# Side-chain replacements in a minibinder against RNA methyltransferase H

The starting design is a helical, 92-residue minibinder that rests its first two helices against ribosomal RNA large subunit methyltransferase H from Bacillota. All structures and binding effects here are computed and would need confirming by experiment.

Target sequence: MNITIISVGKLKEKYLKLAVEEYSKRLSRYCKLNIIEVTDEKTPDNASEKEELQIKEKEGDLILKNIKDNMFVIALDLNGNELTSIDFSNFINDLGIKGESNLTFVIGGSLGLSSKVLSRSNYKLCFSKMTFPHQLFRVMLLEQIYRGYRIMNGEPYHK

Starting design: VTEEEKEELAEDVKVWAILYILMSKQYEEYERLRKAGKKEEAENARMVINFLRSRAQYVEDDIKKKPNYDDVKPFIEEVKRRSDEQERRASQ

Predicted starting complex, target first:
């Protein structure tokens, strides 16, 4: 299975880059992982509602450029479905059984995802109701995917 | 203990340690926000810490079940001790 993560913005801190690298190494046993970073737009401190919308649309267009027709797109959205770790593992496994070989997770910038990206998505996932620091969220998504594959394969942690 | 078992333990300990590094950074953020009087943001950081701790506990429970846990037990205990101390400082 191919997993693509499209995320707005770059990781700024070394410890976050190392965390992504480690989870990517662990995931290489289970899937072909590709991480695509798109340029974030600088949000002025006093941005108007109109300016925020324009930023979201611009970021959304950059995301959509990286989405192919054969991708099953999972948008990370607070209004999406919450899944337990077991349900998430079953969700990925069931998509594979149905013939979906290209899963694409999309993480918006600090302002969230544009309506165009949400409309293209095949599924909306609420990772958590908590507001994570944006760069940490990418790491936590990788952690959940890794755990999902561990559950799916019934891998023993006690042997 | 096989080489496979040694590698599995090392892998889990690395994942566990990463979660504790992430927690440590969130404790720093919590302290900064609390001292700046940003009550809602500080509460959100505390909730993120609790989430990270829960994820780390799942990994730790698996680590404790491994036959070679004693090889890493002192490291696990020291990291947790430092994390508890950090929590106390961040809440003062």
């Amino acid at each position: 299975m191919n997993i693509t993560i499209i995320s707005v913005g770059k990781l700024k801190e070394k410890y976050l880059k190392l965390a992504v690298e480690e989870y990517s190494k662990r995931l290489s046993r289970y899937c072909k992982l590709n991480i695509i970073e798109v340029t974030d737009e600088k949000t002025p401190d006093n941005a108007s509602e109109k300016e925020e919308l324009q930023i979201k649309e611009k970021e959304g267009d950059l995301i959509l450029k990286n989405i192919k027709d054969n991708m099953f797109v999972i948008a990370l959205d607070l209004n999406g479905n919450e899944l337990t770790s077991i349900d998430f593992s079953n969700f990925i496994n069931d998509l594979g059984i149905k013939g979906e070989s290209n899963l694409t997770f999309v993480i918006g910038g600090s302002l969230g995802l544009s309506s165009k990206v949400l409309s293209r998505s095949n599924y909306k996932l609420c990772f958590s109701k908590m507001t994570f620091p944006h760069q940490l969220f990418r790491v936590m998504l990788l952690e959940q995917i890794y755990r999902g594959y561990r559950i799916m394969n019934g891998e023993p942690y006690h042997k | 203990v096989t080489e496979e078992e040694k590698e599995e333990l090392a892998e889990d300990v690395k994942v566990w340690a990463i979660l504790y590094i992430l927690m440590s950074k969130q404790y720093e953020e919590y302290e900064r926000l609390r001292k700046a009087g940003k009550k809602e943001e500080a509460e959100n950081a505390r909730m993120v810490i609790n989430f990270l701790r829960s994820r780390a506990q799942y990994v730790e429970d698996d680590i404790k079940k491994k036959p070679n846990y004693d090889d890493v037990k002192p490291f696990i205990e020291e990291v947790k001790r430092r994390s508890d101390e950090q929590e106390r400082r961040a809440s003062q």

On binder helix 1, Glu11 and Asp12 form salt bridges with target arginines, while Val15, Ile18 and Leu22 lie along the target's Tyr23, Ala19 and Tyr15. On helix 2, Met47, Val48, Phe51 and Leu52 cover a hydrophobic target patch around Met130, Phe132 and Met140. This design is the current lead until a variant betters it.

## Trial 1

With leucine in place of Glu8, arginine in place of Lys14 and tryptophan in place of Val15, the design is less likely to bind, by the model. Position 8 stays off the interface, Arg14 gains a salt bridge to target Glu22, and Trp15 hydrogen-bonds to target Tyr23. However, binder Glu11, Phe51 and Arg55 lose contacts, suggesting that the bulkier residues shift the fit.

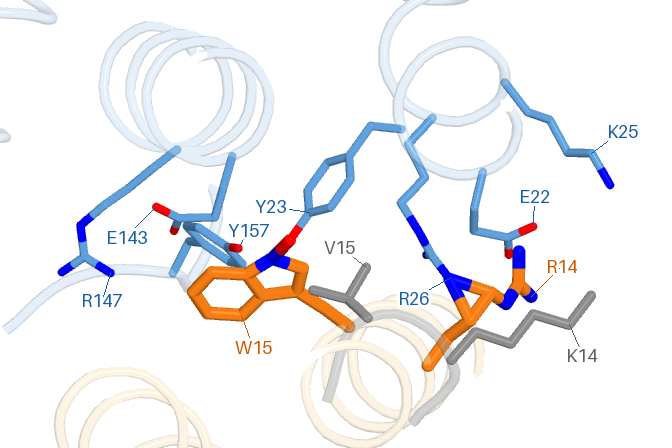
Tryptophan for Val15 and arginine for Lys14 near target Glu22 and Tyr23, with old side chains gray, new ones orange and target residues blue. In every panel, a dashed line is a polar contact in that particular model; the text counts only contacts that most of the models share.

## Trial 2

Leucine in place of Glu5, lysine in place of Phe51 and phenylalanine in place of Tyr58 are together predicted to be severely damaging. The binder can no longer be placed reliably. A likely cause is the charge introduced where Phe51 covered the hydrophobic patch, though that replacement is not tested alone.

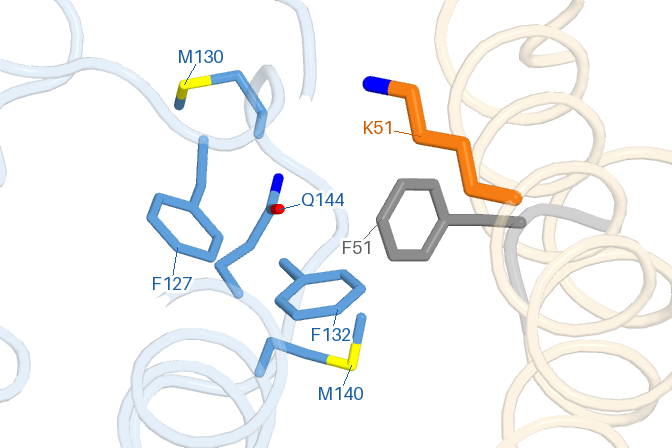
Lysine for Phe51, with target Phe127, Met130, Phe132 and Met140.

## Trial 3

A variant with valine in place of Ile18, methionine in place of Leu22 and isoleucine in place of Asn44 is far less likely to bind, by the model. No dependable arrangement emerges. All three original residues touch the target, and isoleucine cannot reproduce the asparagine's hydrogen bond to the backbone of target Thr131, which may contribute.

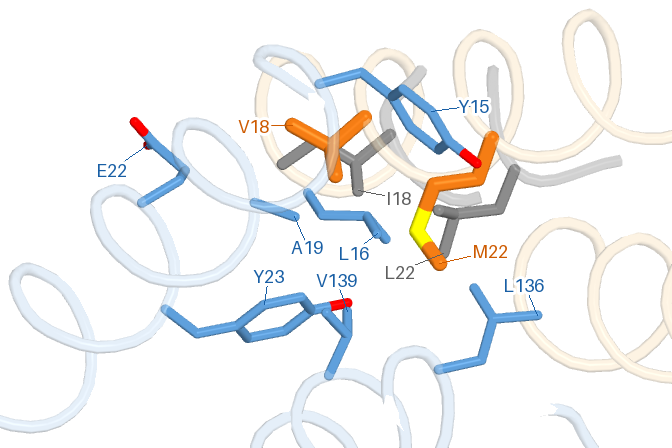
Methionine for Leu22 and valine for Ile18, with target Tyr15, Ala19 and Leu136.

## Trial 4

Glutamine in place of Leu19 is predicted to be damaging. The helix 1 leucine only grazes target Tyr23, Met140 and Glu143. Glutamine adds a hydrogen bond to that tyrosine, but binder Leu52 loses target Met140. The new bond may not repay the cost of a polar group beside hydrophobic packing.

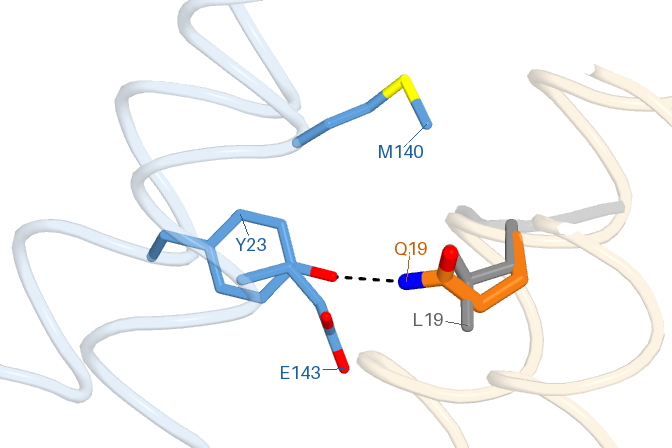
Glutamine for Leu19, with target Tyr23, Met140 and Glu143.

## Trial 5

Isoleucine in place of Ala45, with tyrosine in place of Phe51, is predicted to be advantageous. Ile45 reaches target Pro133, which alanine did not. Tyr51 gives up target Phe127 but keeps the rest of the hydrophobic patch and hydrogen-bonds to target Gln144. Either helix 2 replacement could explain the gain, and both enter the current lead.

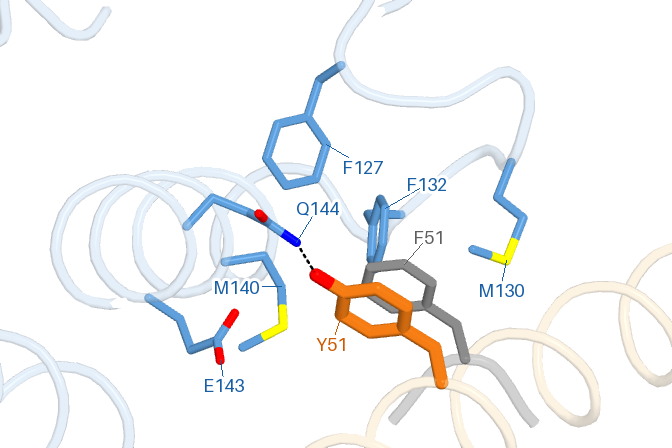
Tyrosine for Phe51, with target Met130, Phe132, Met140 and Gln144.

## Trial 6

By the model, isoleucine in place of Leu19, methionine in place of Leu22 and threonine in place of Tyr58 leave the design less likely to bind than the current lead. Position 19 remains marginal, Met22 extends to target Val139 and Met140, and Thr58 settles against target Arg147. These added contacts do not explain the decline.

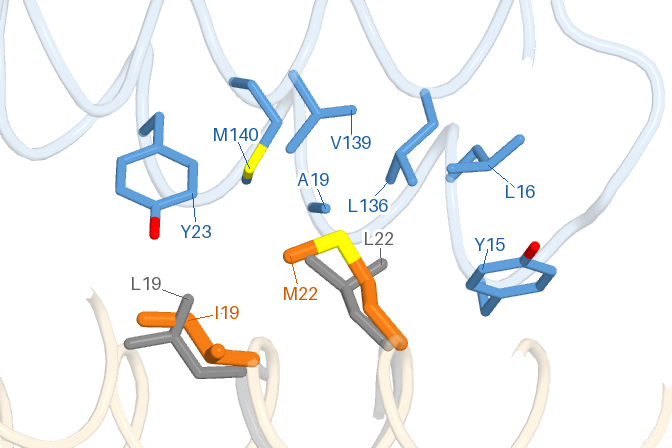
Methionine for Leu22 and isoleucine for Leu19, with target Tyr23, Leu136 and Val139.

## Trial 7

Serine in place of Asn44 is predicted to be damaging. Asparagine lies against target Thr131 and hydrogen-bonds to its backbone, whereas serine hardly reaches it. Although also polar, serine appears too short to hold this loop.

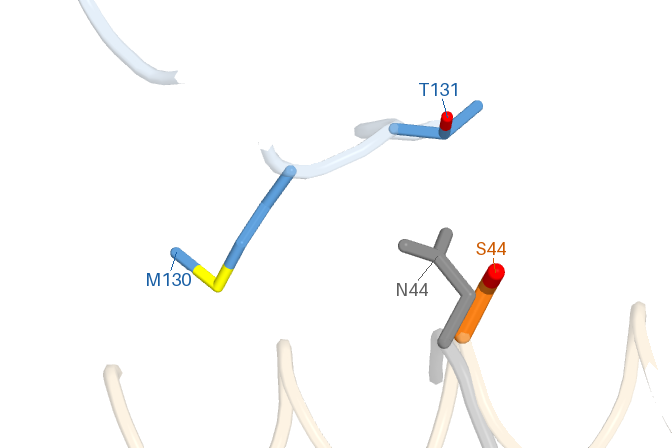
Serine for Asn44, with target Met130 and Thr131.

## Trial 8

With isoleucine in place of Val48 and lysine in place of Arg55, the design is less likely to bind, by the model. Position 48 still meets target Phe132. Lys55 stays against target Glu143 but loses the salt bridge, perhaps because it lacks the reach of arginine's broad guanidinium group.

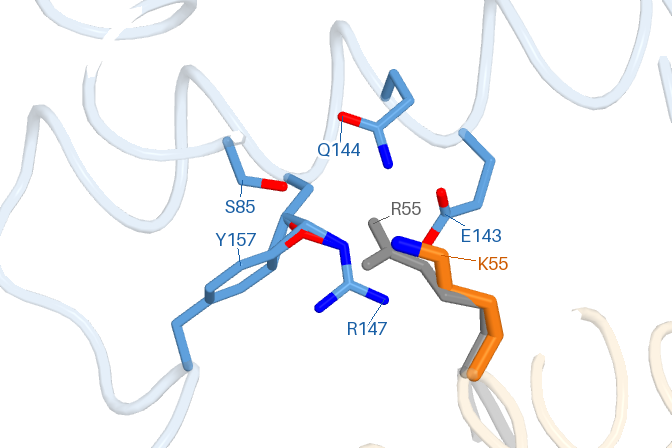
Lysine for Arg55, with target Glu143, Gln144 and Arg147.

## Trial 9

Isoleucine in place of Val15, threonine in place of Ile18 and alanine in place of Val72 make the design more likely to bind, by the model. Ile15 keeps target Tyr23 and Arg26 as neighbors, Thr18 retains target Ala19 but releases Glu22, and position 72 on helix 3 stays off the interface. The contacts show no clear cause. All three replacements join the current lead.

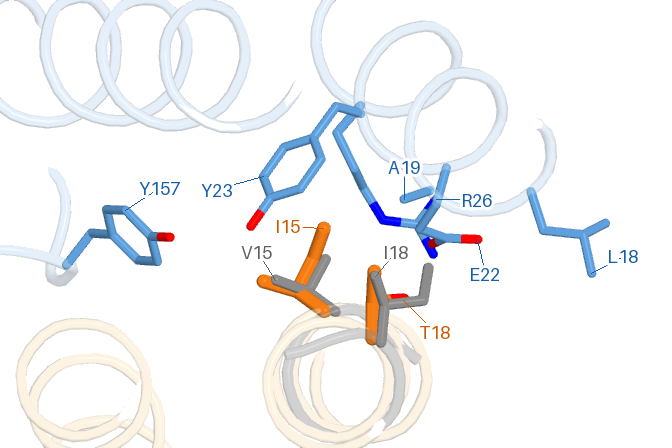
Isoleucine for Val15 and threonine for Ile18, with target Ala19, Tyr23 and Arg26.

## Trial 10

Arginine in place of Glu11, with alanine in place of Lys14, is predicted to be damaging. Arg11 trades a salt bridge for a positive charge beside target Arg26 and Arg29, so repulsion is a plausible cause. Ala14 also gives up most of the contact with target Glu22.

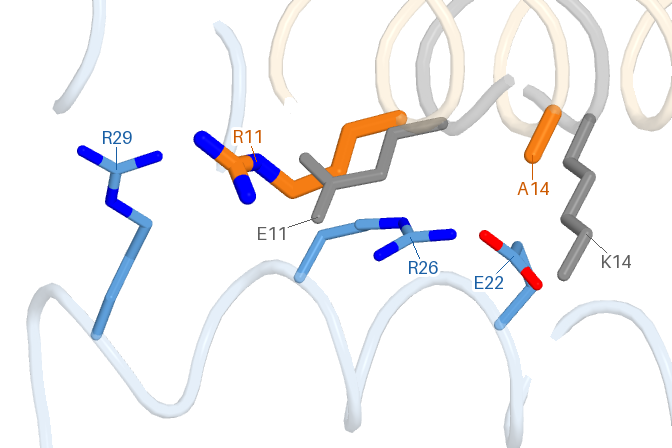
Arginine for Glu11 and alanine for Lys14, with target Glu22, Arg26 and Arg29.

## Trial 11

With threonine in place of Lys14 and arginine in place of Lys65, the design is far less likely to bind, by the model. Its position on the target becomes uncertain. Lys14 had rested on target Glu22, and Lys65 lay near target Lys159. Short, branched threonine may lose that packing or weaken helix 1, but the two effects cannot be separated.

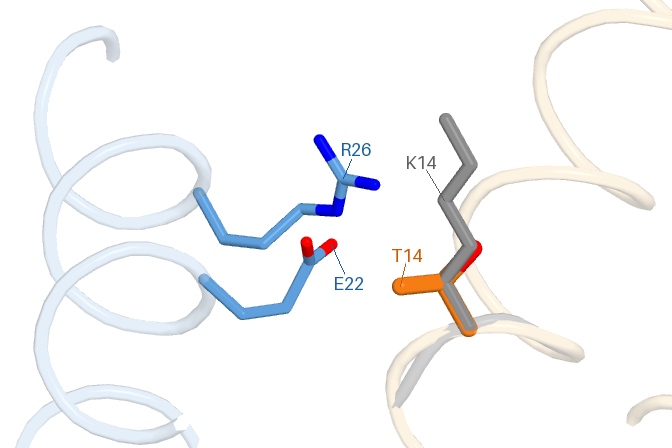
Threonine for Lys14, overlaid on the earlier design's pose, with target Glu22 and Arg26.

## Trial 12

Alanine in place of Glu3 is predicted to be tolerated, without benefit. Neither residue makes lasting contact from this end of helix 1. Elsewhere, target Arg147 gains a salt bridge with binder Asp62 and loses packing with binder Arg55. The current lead keeps Glu3.

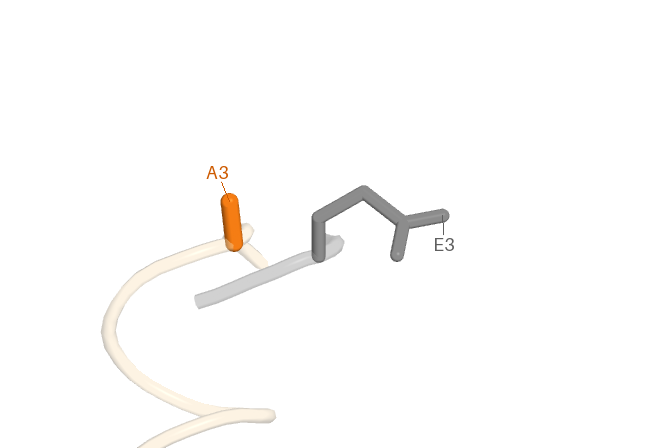
Alanine for Glu3, with no target residue close enough to draw.

## Trial 13

Isoleucine in place of Leu52 is predicted to be advantageous. Both isomers sit against target Met140, so the contacts alone do not explain the gain, though branching nearer the backbone may fit this spot better. Ile52 is carried into the current lead.

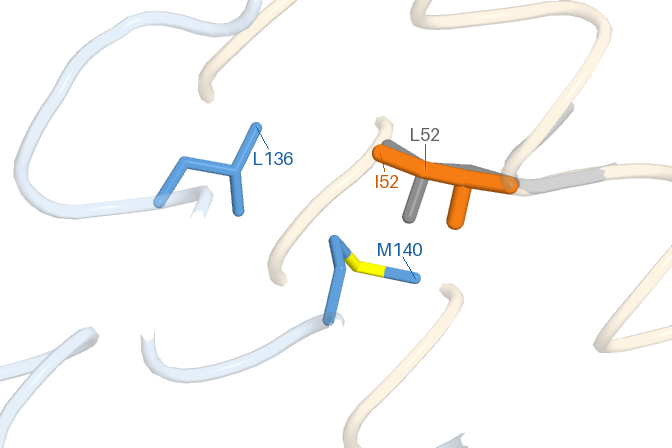
Isoleucine for Leu52, with target Leu136 and Met140.

## Trial 14

Arginine in place of Lys14, threonine in place of Ile21 and lysine in place of Ser54 leave the design about as likely to bind, by the model. Position 14 still meets target Glu22, position 21 only brushes target Tyr15, and position 54 stays clear. New polar links from binder Glu11 and Asp12 to target Arg26 bring no evident benefit, and the current lead stands.

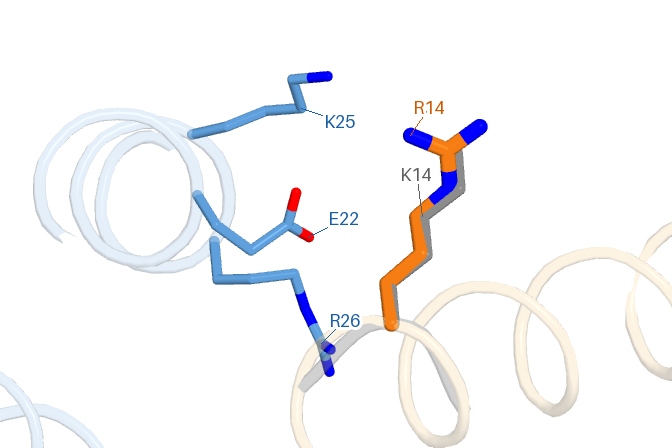
Arginine for Lys14, with target Glu22, Lys25 and Arg26.

## Trial 15

Tyrosine in place of Ile21, tryptophan in place of Gln26 and phenylalanine in place of Met47 are predicted to be severely damaging in combination. The rings add packing against target Tyr15, Pro133 and Phe132, respectively. Yet binder Ile45 loses target Pro133 and binder Tyr51 loses target Met130, suggesting that the extra bulk displaces better-fitting residues.

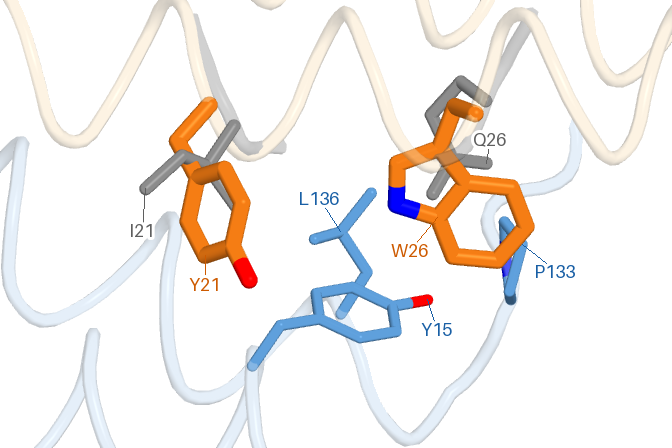
Tryptophan for Gln26 and tyrosine for Ile21, with target Tyr15, Pro133 and Leu136.

## Trial 16

On its own, arginine in place of Lys14 is predicted to be tolerated, with no clear gain. It adds a salt bridge to target Glu22 but remains near the positive target Lys25, which may offset the attraction. The current lead retains lysine.

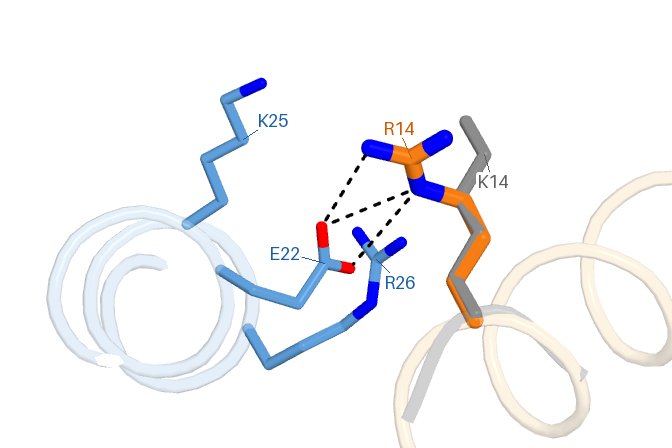
Arginine for Lys14, beside target Glu22, Lys25 and Arg26.

## Trial 17

A variant with tyrosine in place of Gln26, phenylalanine in place of Ile52 and leucine in place of Val59 is far less likely to bind, by the model. Tyr26 stays on target Leu136, Phe52 moves there from target Met140, and Leu59 reaches target Tyr157. Binder Leu22 loses target Leu136, while binder Asn44 loses its hydrogen bond and Glu11 a salt bridge. Crowding may be unsettling both helices.

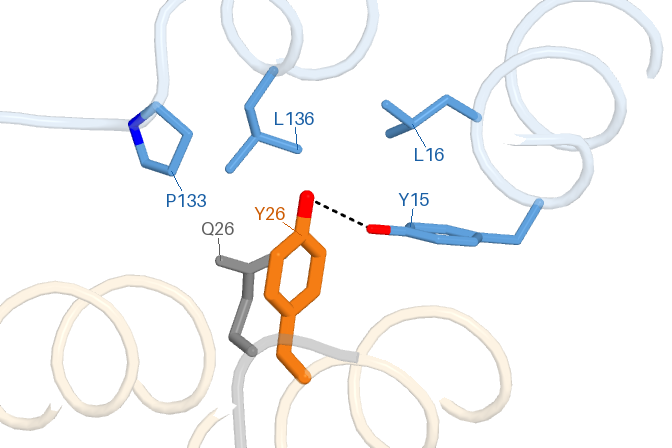
Tyrosine for Gln26, with target Tyr15, Pro133 and Leu136.

## What the predictions favor

The best design comes from trial 13 and carries Ile15, Thr18, Ile45, Tyr51, Ile52 and Ala72. By the model, it is far more likely to bind than the starting design, and its interface is predicted with confidence.

Final design: VTEEEKEELAEDVKIWATLYILMSKQYEEYERLRKAGKKEEAENIRMVINYIRSRAQYVEDDIKKKPNYDDAKPFIEEVKRRSDEQERRASQ

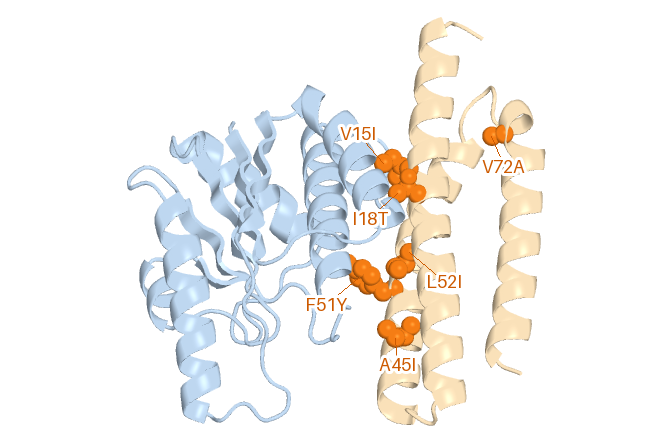
The final complex, with the target pale blue, the binder pale orange and side chains that differ from the start as orange spheres.

The predictions favor a closely fitted hydrophobic center. On binder helix 2, Ile45, Met47, Val48 and Ile52 cover the target's Met130 to Pro133 loop and Met140, while Tyr51 supplies both a ring and a hydrogen bond. On helix 1, medium-sized aliphatic residues at 15 and 22 meet the target's tyrosines, and threonine suffices at 18.

Around this center, they favor polar binder residues of suitable charge and reach: acids at 11 and 12 facing target arginines, lysine or arginine at 14, asparagine at 44 and arginine at 55. They caution against shortening Asn44 or putting glutamine at 19. Less directly, since these replacements come in combinations, they also argue against positive charge at 11 or 51 and large aromatic rings at 15, 26 or 52.